# Designing a nanobody against a DUF2442 domain-containing protein

Target, a bacterial DUF2442 domain-containing protein: MNTAVNNEPRISAVEITDEVISATLDDGRTISVPLIWSWRLTESSVEQRNNYEIIGNGIGIHWPDIDEDISAEGMLYGVPAQRSRKKISA

Starting nanobody, numbered sequentially along the chain: EVQLVESGGGVVQPGGSLRLSCAASGFSISSYYMYWYRQAAGIERELIARIKPSGRTKYVDSVKGRFTISRDNSENTMYLQMNSLRAEDTGLYYCAKSLEVFESDEPNLIWGQGTLVTVSS

Computed backbone of the complex, before any changes:
């Protein structure tokens, strides 16, 4: 519709690997964040990682099985968290 | 220039209700983890409610069932509906925006100035 109504980048495609989450934006850019920034995604199965939905007409991604969210704006401008929790039981 | 402006605080009797607003500018509230915190005198700020980009919410036990967080994306505004207010709900209420990409146990936050809620008979 009118592109002047909304200047926010929108996600058109997603690829998830063992190391990164990559989003292709509707302006042609691809952005990636490391998978290990999310303990929920890091600890999930491949099936759970791939069970995502694009929300808000491309504003973000939601993983229902693990209750994790990310937005395109967050991927572009957000910062990595200092993880206060990481644990490997062995 | 990220800005958060809280409003809607006031004096209310126990059992009463208030609705707080957090008007945001410089970012889209639907794209970030957004929070309500409160601070009573002499106590650290405590998290009370969170809304995430999907719209899913979480509450601390002390307010669950009484407080409801919501947002209106067209107004870029977050709300906190507070019902069945008690004296222990008295405090300065802050909205906050997460800087992190994912939900964090200890998020780095941008804060509003706060709005005062006083529950007294």
């Amino acid at each position: 519709m009118n592109t002047a109504v909304n200047n926010e980048p929108r996600i058109s495609a997603v690829e998830i690997t063992d190391e990164v989450i990559s989003a292709t934006l509707d302006d042609g850019r691809t952005i990636s964040v490391p998978l290990i920034w999310s303990w929920r995604l890091t600890e999930s199965s491949v099936e759970q990682r791939n069970n995502y939905e694009i929300i808000g007409n491309g504003i973000g991604i939601h993983w229902p099985d693990i209750d994790e969210d990310i937005s395109a704006e967050g991927m572009l401008y957000g910062v990595p968290a200092q993880r206060s929790r990481k644990k490997i039981s062995a | 220039e990220v800005q958060l402006v809280e409003s809607g605080g006031g004096v209310v009797q126990p059992g009463g209700s208030l609705r707080l607003s957090c008007a945001a500018s410089g970012f889209s509230i639907s794209s970030y983890y957004m929070y309500w915190y409160r601070q009573a005198a002499g106590i650290e700020r405590e998290l009370i409610a969170r809304i995430k980009p999907s719209g899913r919410t979480k509450y601390v036990d002390s307010v669950k069932g009484r407080f409801t967080i919501s947002r209106d994306n067209s107004e870029n505004t977050m709300y906190l509906q507070m019902n069945s207010l008690r004296a222990e709900d008295t405090g300065l209420y802050y909205c906050a925006k997460s800087l992190e990409v994912f939900e964090s146990d200890e998020p780095n936050l941008i804060w509003g100035q706060g709005t005062l809620v006083t529950v007294s008979s």

Every structure here is a computed model, and every effect on binding is a prediction drawn from those models rather than a measurement.

## The CDR1 and CDR3 contacts

Might the binder's Ser28 to Thr variant be expected to bind the target more poorly?

Prediction: No; binding should be similar. In CDR1, Ser28 hydrogen bonds to target Glu73 through its backbone. Thr keeps that bond and adds another from its side-chain hydroxyl, with no clear benefit, perhaps because water competes for the same partners. The starting design remains the current lead.

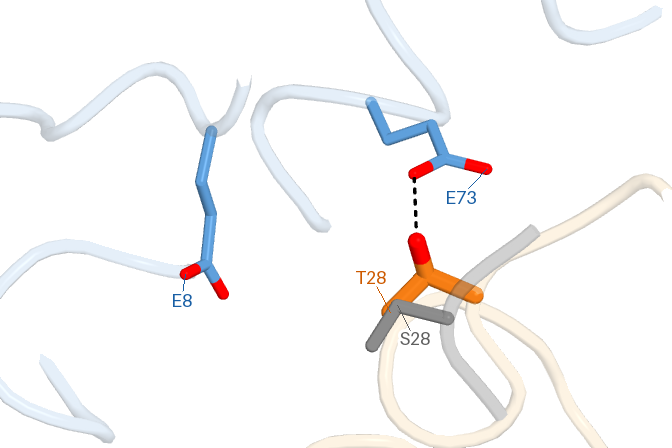
Binder Ser28 to Thr near target Glu8 and Glu73, with the old side chain gray, the new one orange and target residues blue. Dashes in these pictures mark polar contacts in a single prediction; the discussion ignores those that don't recur across predictions.

How is the interaction altered when the binder takes Ser28 to Thr together with Glu100 to Asp and Glu103 to Asp?

Prediction: It is enhanced. Thr28 again bonds to target Glu73 through backbone and side chain. In CDR3, Asp100 rests against target Ala81 as Glu did. Asp103 keeps the salt bridge to target Arg40 and gains a backbone hydrogen bond to target Glu68, whose negative charge lay close to the old Glu103. The shorter acid may fit better between these charges, though its contribution is not isolated. Binder Lys52 loses its salt bridge to target Asp69. All three substitutions enter the current lead.

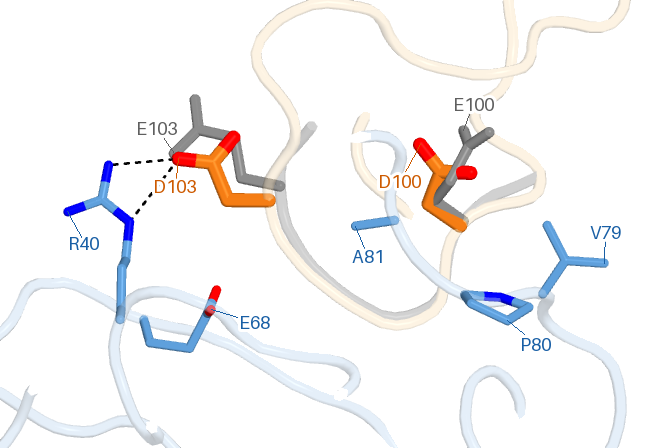
Binder Glu103 to Asp and Glu100 to Asp, with target Arg40, Glu68 and Ala81.

Is a binder with Phe27 to Val and Phe102 to Tyr worth synthesizing if the goal is tighter binding?

Prediction: No, it probably binds far worse. In the current lead, Phe27 only grazes target Glu73, while Phe102 fills a largely hydrophobic pocket lined by target Ile21, Val33, Trp37, Leu41 and Ile70. An added hydroxyl may be unwelcome there, but the variant cannot be placed reliably on the target, so its contacts are unknown. Neither substitution is kept.

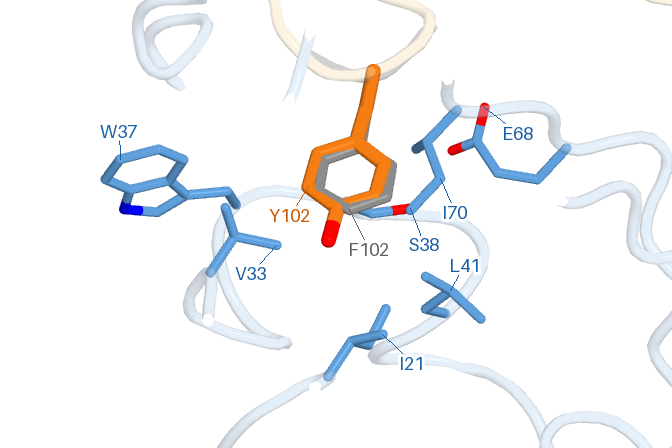
Binder Phe102 to Tyr among target Ile21, Val33, Trp37, Leu41 and Ile70.

Good or bad for binding: Pro53 to Tyr with Asp100 to Met in the binder?

Prediction: Very bad. Pro53, in CDR2, lies against target Asp69, and Asp100 against target Ala81. With both replaced by larger side chains, the model settles on no dependable arrangement, leaving no new contacts to explain the loss. The current lead stands.

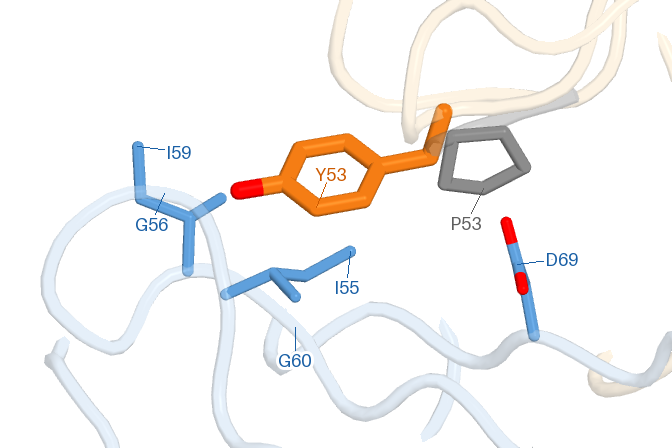
Binder Pro53 to Tyr, with target Ile55, Ile59 and Asp69.

Might a binder carrying Thr28 to Ala, Asp100 to Glu and Phe102 to Tyr bind more poorly?

Prediction: Yes, poorer binding is expected. Ala28 gives up the hydrogen bonds to target Glu73. Glu100 extends its contact from target Ala81 to Val79 and Pro80, while Tyr102 stays in the pocket but loses touch with target Ile21. Either the missing bonds or a polar group in an oily pocket could be responsible. The variant is set aside.

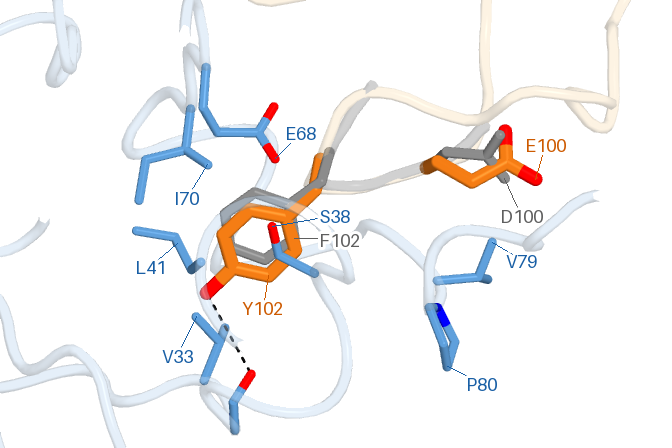
Binder Phe102 to Tyr and Asp100 to Glu, with target Val33, Leu41, Ile70, Val79 and Pro80.

## The target helix around Glu73

How does the binder substitution Tyr32 to Trp alter the interaction?

Prediction: The interaction is enhanced. Tyr32, in CDR1, hydrogen bonds to target Glu73 and lies against Glu73 and Gly74. Trp preserves all of this and also reaches target Tyr77 and Gly78. Glycines leave the backbone exposed, and the broader indole ring plausibly covers this shallow surface better while still offering a hydrogen bond donor. As the only substitution, Trp32 earns the credit and joins the current lead.

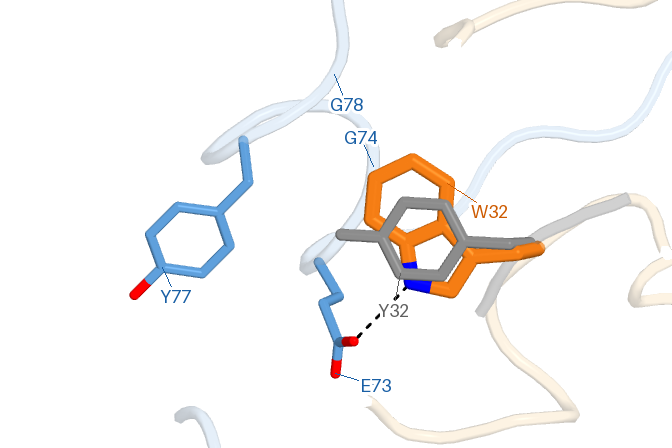
Binder Tyr32 to Trp beside target Glu73, Gly74, Tyr77 and Gly78.

## CDR2 and the target's acidic strand

Is the binder's Pro53 to Tyr variant, on its own, worth making for tighter binding?

Prediction: No, it probably binds much worse. Tyr53 spreads beyond target Asp69 to Ile70 and Ser71, yet binder Thr28 loses its hydrogen bonds to target Glu73. One reading is that the rigid ring makes room for itself by shifting the binder, so more local contact comes at a cost in another loop. The current lead keeps Pro53.

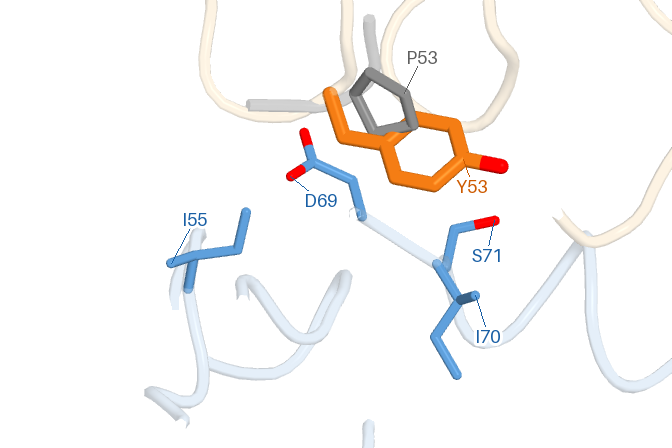
Binder Pro53 to Tyr, with target Ile55, Asp69, Ile70 and Ser71.

Good or bad for binding: the binder's Lys52 to Tyr and Pro53 to Arg?

Prediction: Bad. Lys52 forms a salt bridge with target Asp67 and hydrogen bonds to its backbone, whereas neutral Tyr merely leans on that residue. Arg53 gains a salt bridge and hydrogen bonds with target Asp69 and reaches Ile70 and Ser71. Binder Tyr33 and Lys58 also make new bonds to the strand. These gains may not repay the loss of a well-placed lysine, although the two substitutions cannot be separated. Both are dropped.

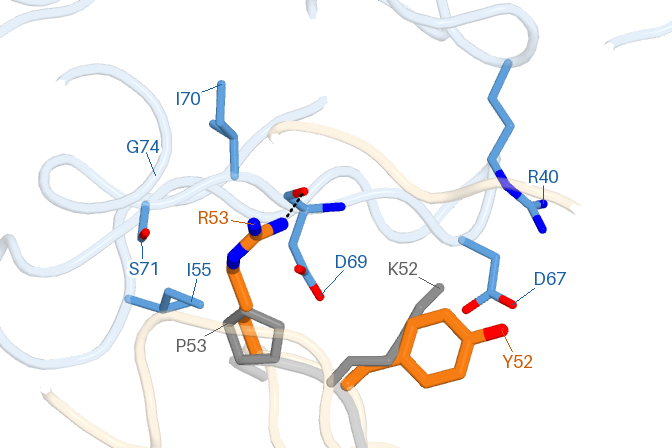
Binder Pro53 to Arg and Lys52 to Tyr, with target Asp67, Asp69, Ile70 and Ser71.

## CDR1 at target Ser71 and Glu73

Should we expect poorer binding from Ser31 to Thr, Ser54 to Glu and Asp100 to Thr in the binder?

Prediction: Yes, much poorer. Thr31 retains the backbone hydrogen bond to target Ser71 and adds a bond to target Glu73, but binder Thr28 lets go of Glu73. Glu54 trades serine's hydrogen bonds to target Asp69 and contact with His62 for contact with Ile55, possibly because the acidic strand repels it. Thr100 still touches target Ala81. The current lead is unchanged.

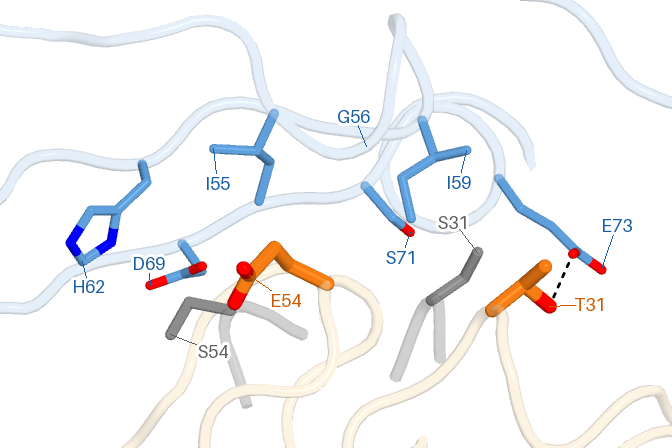
Binder Ser31 to Thr and Ser54 to Glu, with target Ile55, His62, Asp69, Ser71 and Glu73.

What do the binder substitutions Ser31 to Ile and Asp100 to Tyr do to the interaction?

Prediction: It is greatly diminished. Ser31 sits against target Ser71 and Glu73, where a branched hydrophobic side chain may not fit, and Tyr100 adds bulk at the position facing target Ala81. No trustworthy complex emerges in this round, so crowding remains a guess. Neither substitution is carried forward.

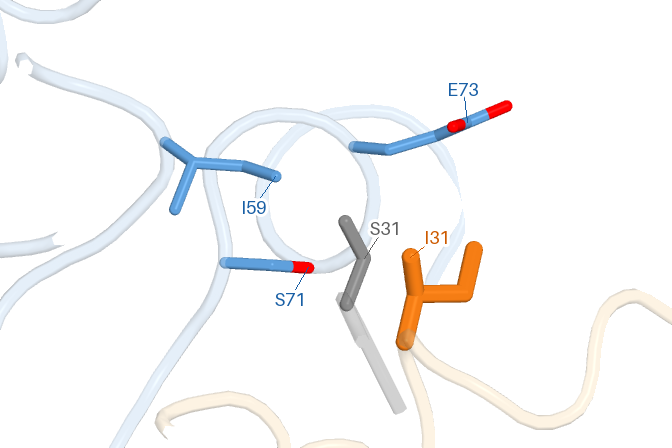
Binder Ser31 to Ile near target Ile59, Ser71 and Glu73.

For tighter binding, is it worth synthesizing a binder with Gly26 to Val, Phe27 to Val and Trp32 to Arg?

Prediction: No, it is likely to bind far worse. Positions 26 and 27 have little contact with the target before or after, though they may shape CDR1. Arg32 makes a salt bridge to target Glu73 but abandons Gly74, Tyr77 and Gly78. Binder Thr28 loses its bonds to Glu73, while binder Ser104 picks up target Ala81. Lost aromatic coverage, an altered loop or both could explain the drop. The current lead stays.

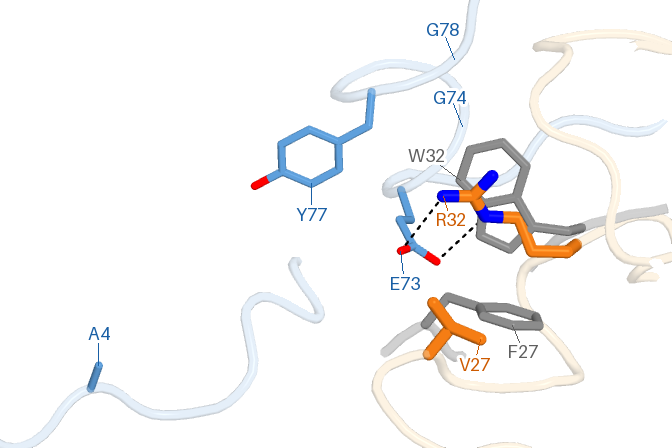
Binder Trp32 to Arg and Phe27 to Val, with target Ala4, Glu73, Gly74, Tyr77 and Gly78.

Good or bad for binding: the binder's Ser31 to Thr alone?

Prediction: Bad, by a wide margin. Thr31 keeps serine's contacts and gains a hydrogen bond to target Glu73, and binder Asn108 meets target Val79. Once more, however, binder Thr28 loses its hold on Glu73. Branching at position 31 seems to disturb how CDR1 sits, which could also account for the earlier rounds with Thr or Ile here. Ser31 is retained.

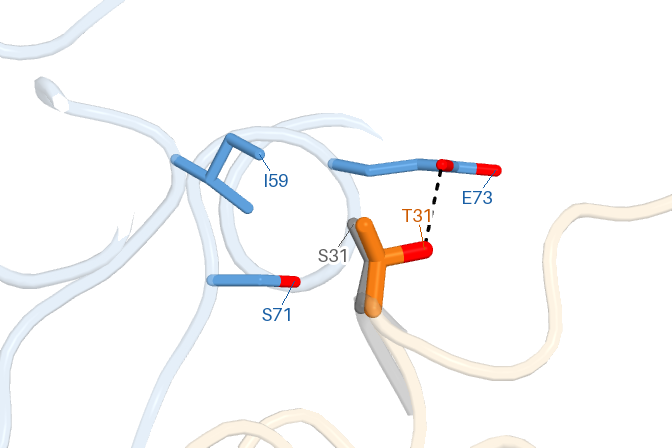
Binder Ser31 to Thr, with target Ile59, Ser71 and Glu73.

Might Trp32 to Tyr with Arg56 to Ser make the binder hold its target more poorly?

Prediction: Yes, weaker binding is expected. Tyr32 still bonds to target Glu73 but no longer covers Gly74, Tyr77 or Gly78. In CDR2, short, neutral Ser56 cannot replace arginine's salt bridge to target Asp67. Binder Asn108 gains contact with target Gln82. Undoing the Trp32 gain probably contributes, while the cost of losing Arg56 is not isolated. The current lead keeps both residues.

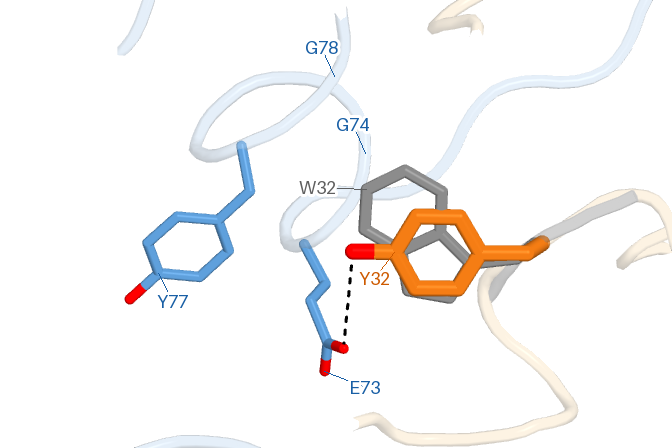
Binder Trp32 to Tyr beside target Glu73, Gly74, Tyr77 and Gly78.

How does the interaction respond to Ser31 to Arg, Tyr33 to Ala and Asp103 to Gly in the binder?

Prediction: It is sharply diminished. Arg31 finds a salt bridge with target Glu8 and a hydrogen bond to the backbone of Pro9, but approaches the like charge of target Arg10. Ala33 forfeits tyrosine's hydrogen bonds to target Glu68 and Asp69, and Gly103 loses the links to target Arg40 and Glu68. Binder Thr28 also releases Glu73. The new contacts seem a poor exchange for this polar network, and none of the substitutions is kept.

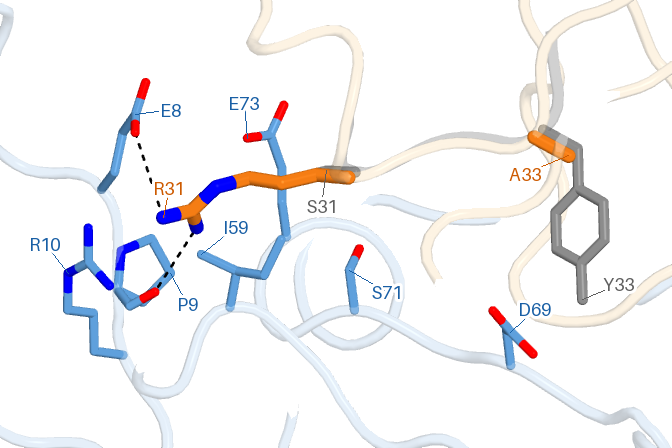
Binder Ser31 to Arg and Tyr33 to Ala, with target Glu8, Pro9, Arg10, Asp69 and Glu73.

## Target Ile59 and the neighboring strand

Is a binder with Ser30 to Arg and Pro53 to Ile worth synthesizing for tighter binding?

Prediction: Yes, likely worth it. Ser30 only brushes target Ile59, whereas the long Arg side chain lies against it. Ile53 extends contact from target Asp69 to Ile70 and Ser71 and, having the backbone NH that proline lacks, hydrogen bonds to Asp69. Binder Arg56 also settles against target Asp67. Thr28 keeps the bonds it lost with Tyr53, suggesting that Ile fits without displacing CDR1. The substitutions share the credit, and both enter the current lead.

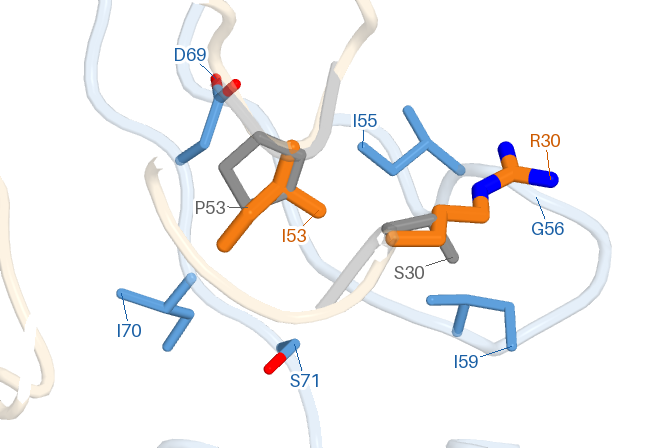
Binder Pro53 to Ile and Ser30 to Arg, with target Ile59, Asp69, Ile70 and Ser71.

## The hydrophobic patch and its surroundings

Good or bad for binding: Val101 to Tyr in the binder's CDR3?

Prediction: Bad. Val101 nestles among target Trp37, Gly74, Met75, Gly78 and Val79, pairing backbone to backbone with Val79. Tyr keeps these contacts, adds target Val33, Ile70 and Pro80, and hydrogen bonds to the Gly78 backbone, while binder Lys52 slips off target Asp69. The contacts alone do not explain the loss; the site may simply prefer a compact, nonpolar side chain. Val101 stays.

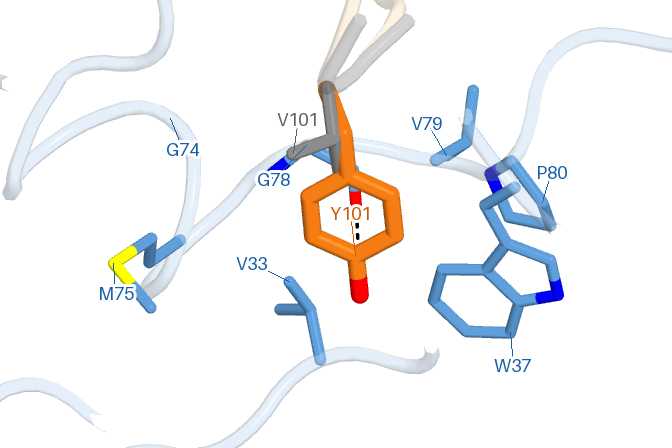
Binder Val101 to Tyr among target Val33, Trp37, Met75, Gly78, Val79 and Pro80.

Might the binder be expected to bind more poorly with Arg30 to Gln, Trp32 to Tyr and Glu106 to Asp?

Prediction: Yes, binding should be poorer. Gln30 still lies against target Ile59, and Asp106 loses only glancing contacts with target Ser84, Arg85 and Lys86. Tyr32 again uncovers target Gly74, Tyr77 and Gly78, the likeliest cause given the earlier direct comparison of Tyr and Trp. The current lead holds.

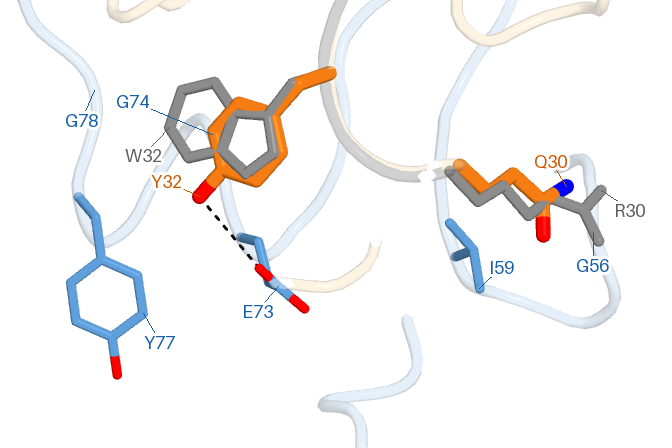
Binder Trp32 to Tyr and Arg30 to Gln, with target Ile59, Glu73, Gly74, Tyr77 and Gly78.

How do Arg30 to Leu, Ile53 to Met and Val101 to Gln in the binder alter the interaction?

Prediction: It is diminished. Leu30 loses target Ile59. Met53 reproduces isoleucine's contacts, but binder Lys52 and Ser54 each lose a link to target Asp69. Gln101 hydrogen bonds to the backbone of target Gly74, Met75 and Gly78, and binder Asp103 and Ser104 gain contacts too. Burying a polar amide may cost more than those bonds return, though any of the three substitutions could contribute. None is adopted.

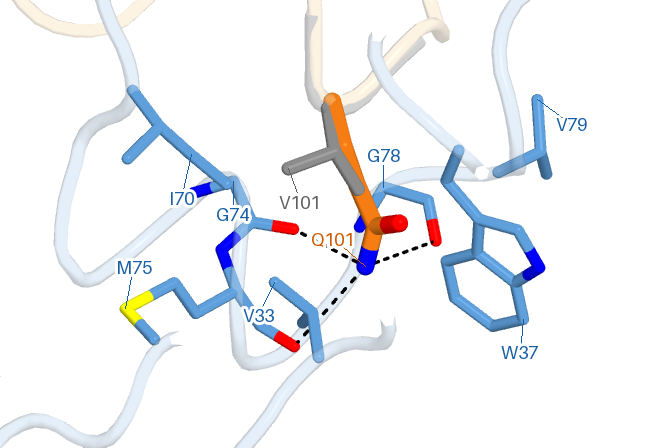
Binder Val101 to Gln among target Trp37, Ile70, Gly74, Met75, Gly78 and Val79.

## The whole interface

The best design overall carries Ser28 to Thr, Ser30 to Arg, Tyr32 to Trp, Pro53 to Ile, Glu100 to Asp and Glu103 to Asp. Its interface is modeled with confidence, and it is predicted to bind far better than the starting nanobody.

Final sequence: EVQLVESGGGVVQPGGSLRLSCAASGFTIRSWYMYWYRQAAGIERELIARIKISGRTKYVDSVKGRFTISRDNSENTMYLQMNSLRAEDTGLYYCAKSLDVFDSDEPNLIWGQGTLVTVSS

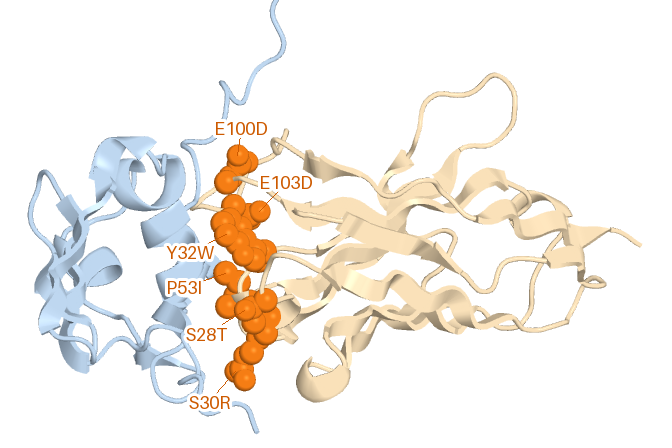
The final complex, with the target pale blue, the binder pale orange and side chains that differ from the start as orange spheres.

What, then, does this target want from a binder? At the hydrophobic patch around target Trp37, the predictions favor compact Val101 and nonpolar, aromatic Phe102, with the backbone of binder residues 99 and 101 bonded to target Val79. Along the helix at target Glu73, they favor a broad Trp32, a small, unbranched Ser31 and intact hydrogen bonds from position 28.

At the acidic strand from target Asp67 to Asp69, the favored binder offers positive Lys52 and Arg56 and the hydroxyls of Tyr33 and Ser54, while its Asp103 pairs with target Arg40. Aliphatic Ile53 and long Arg30 are favored as a pair.

The predictions argue against Thr at binder position 31 and Tyr at 53 or 101, each tried alone, and less directly against Tyr at 102 or stripping out the polar network. Above all, they discourage buying new contacts at the expense of established ones: every variant modeled as losing the bonds between binder position 28 and target Glu73 is expected to bind worse.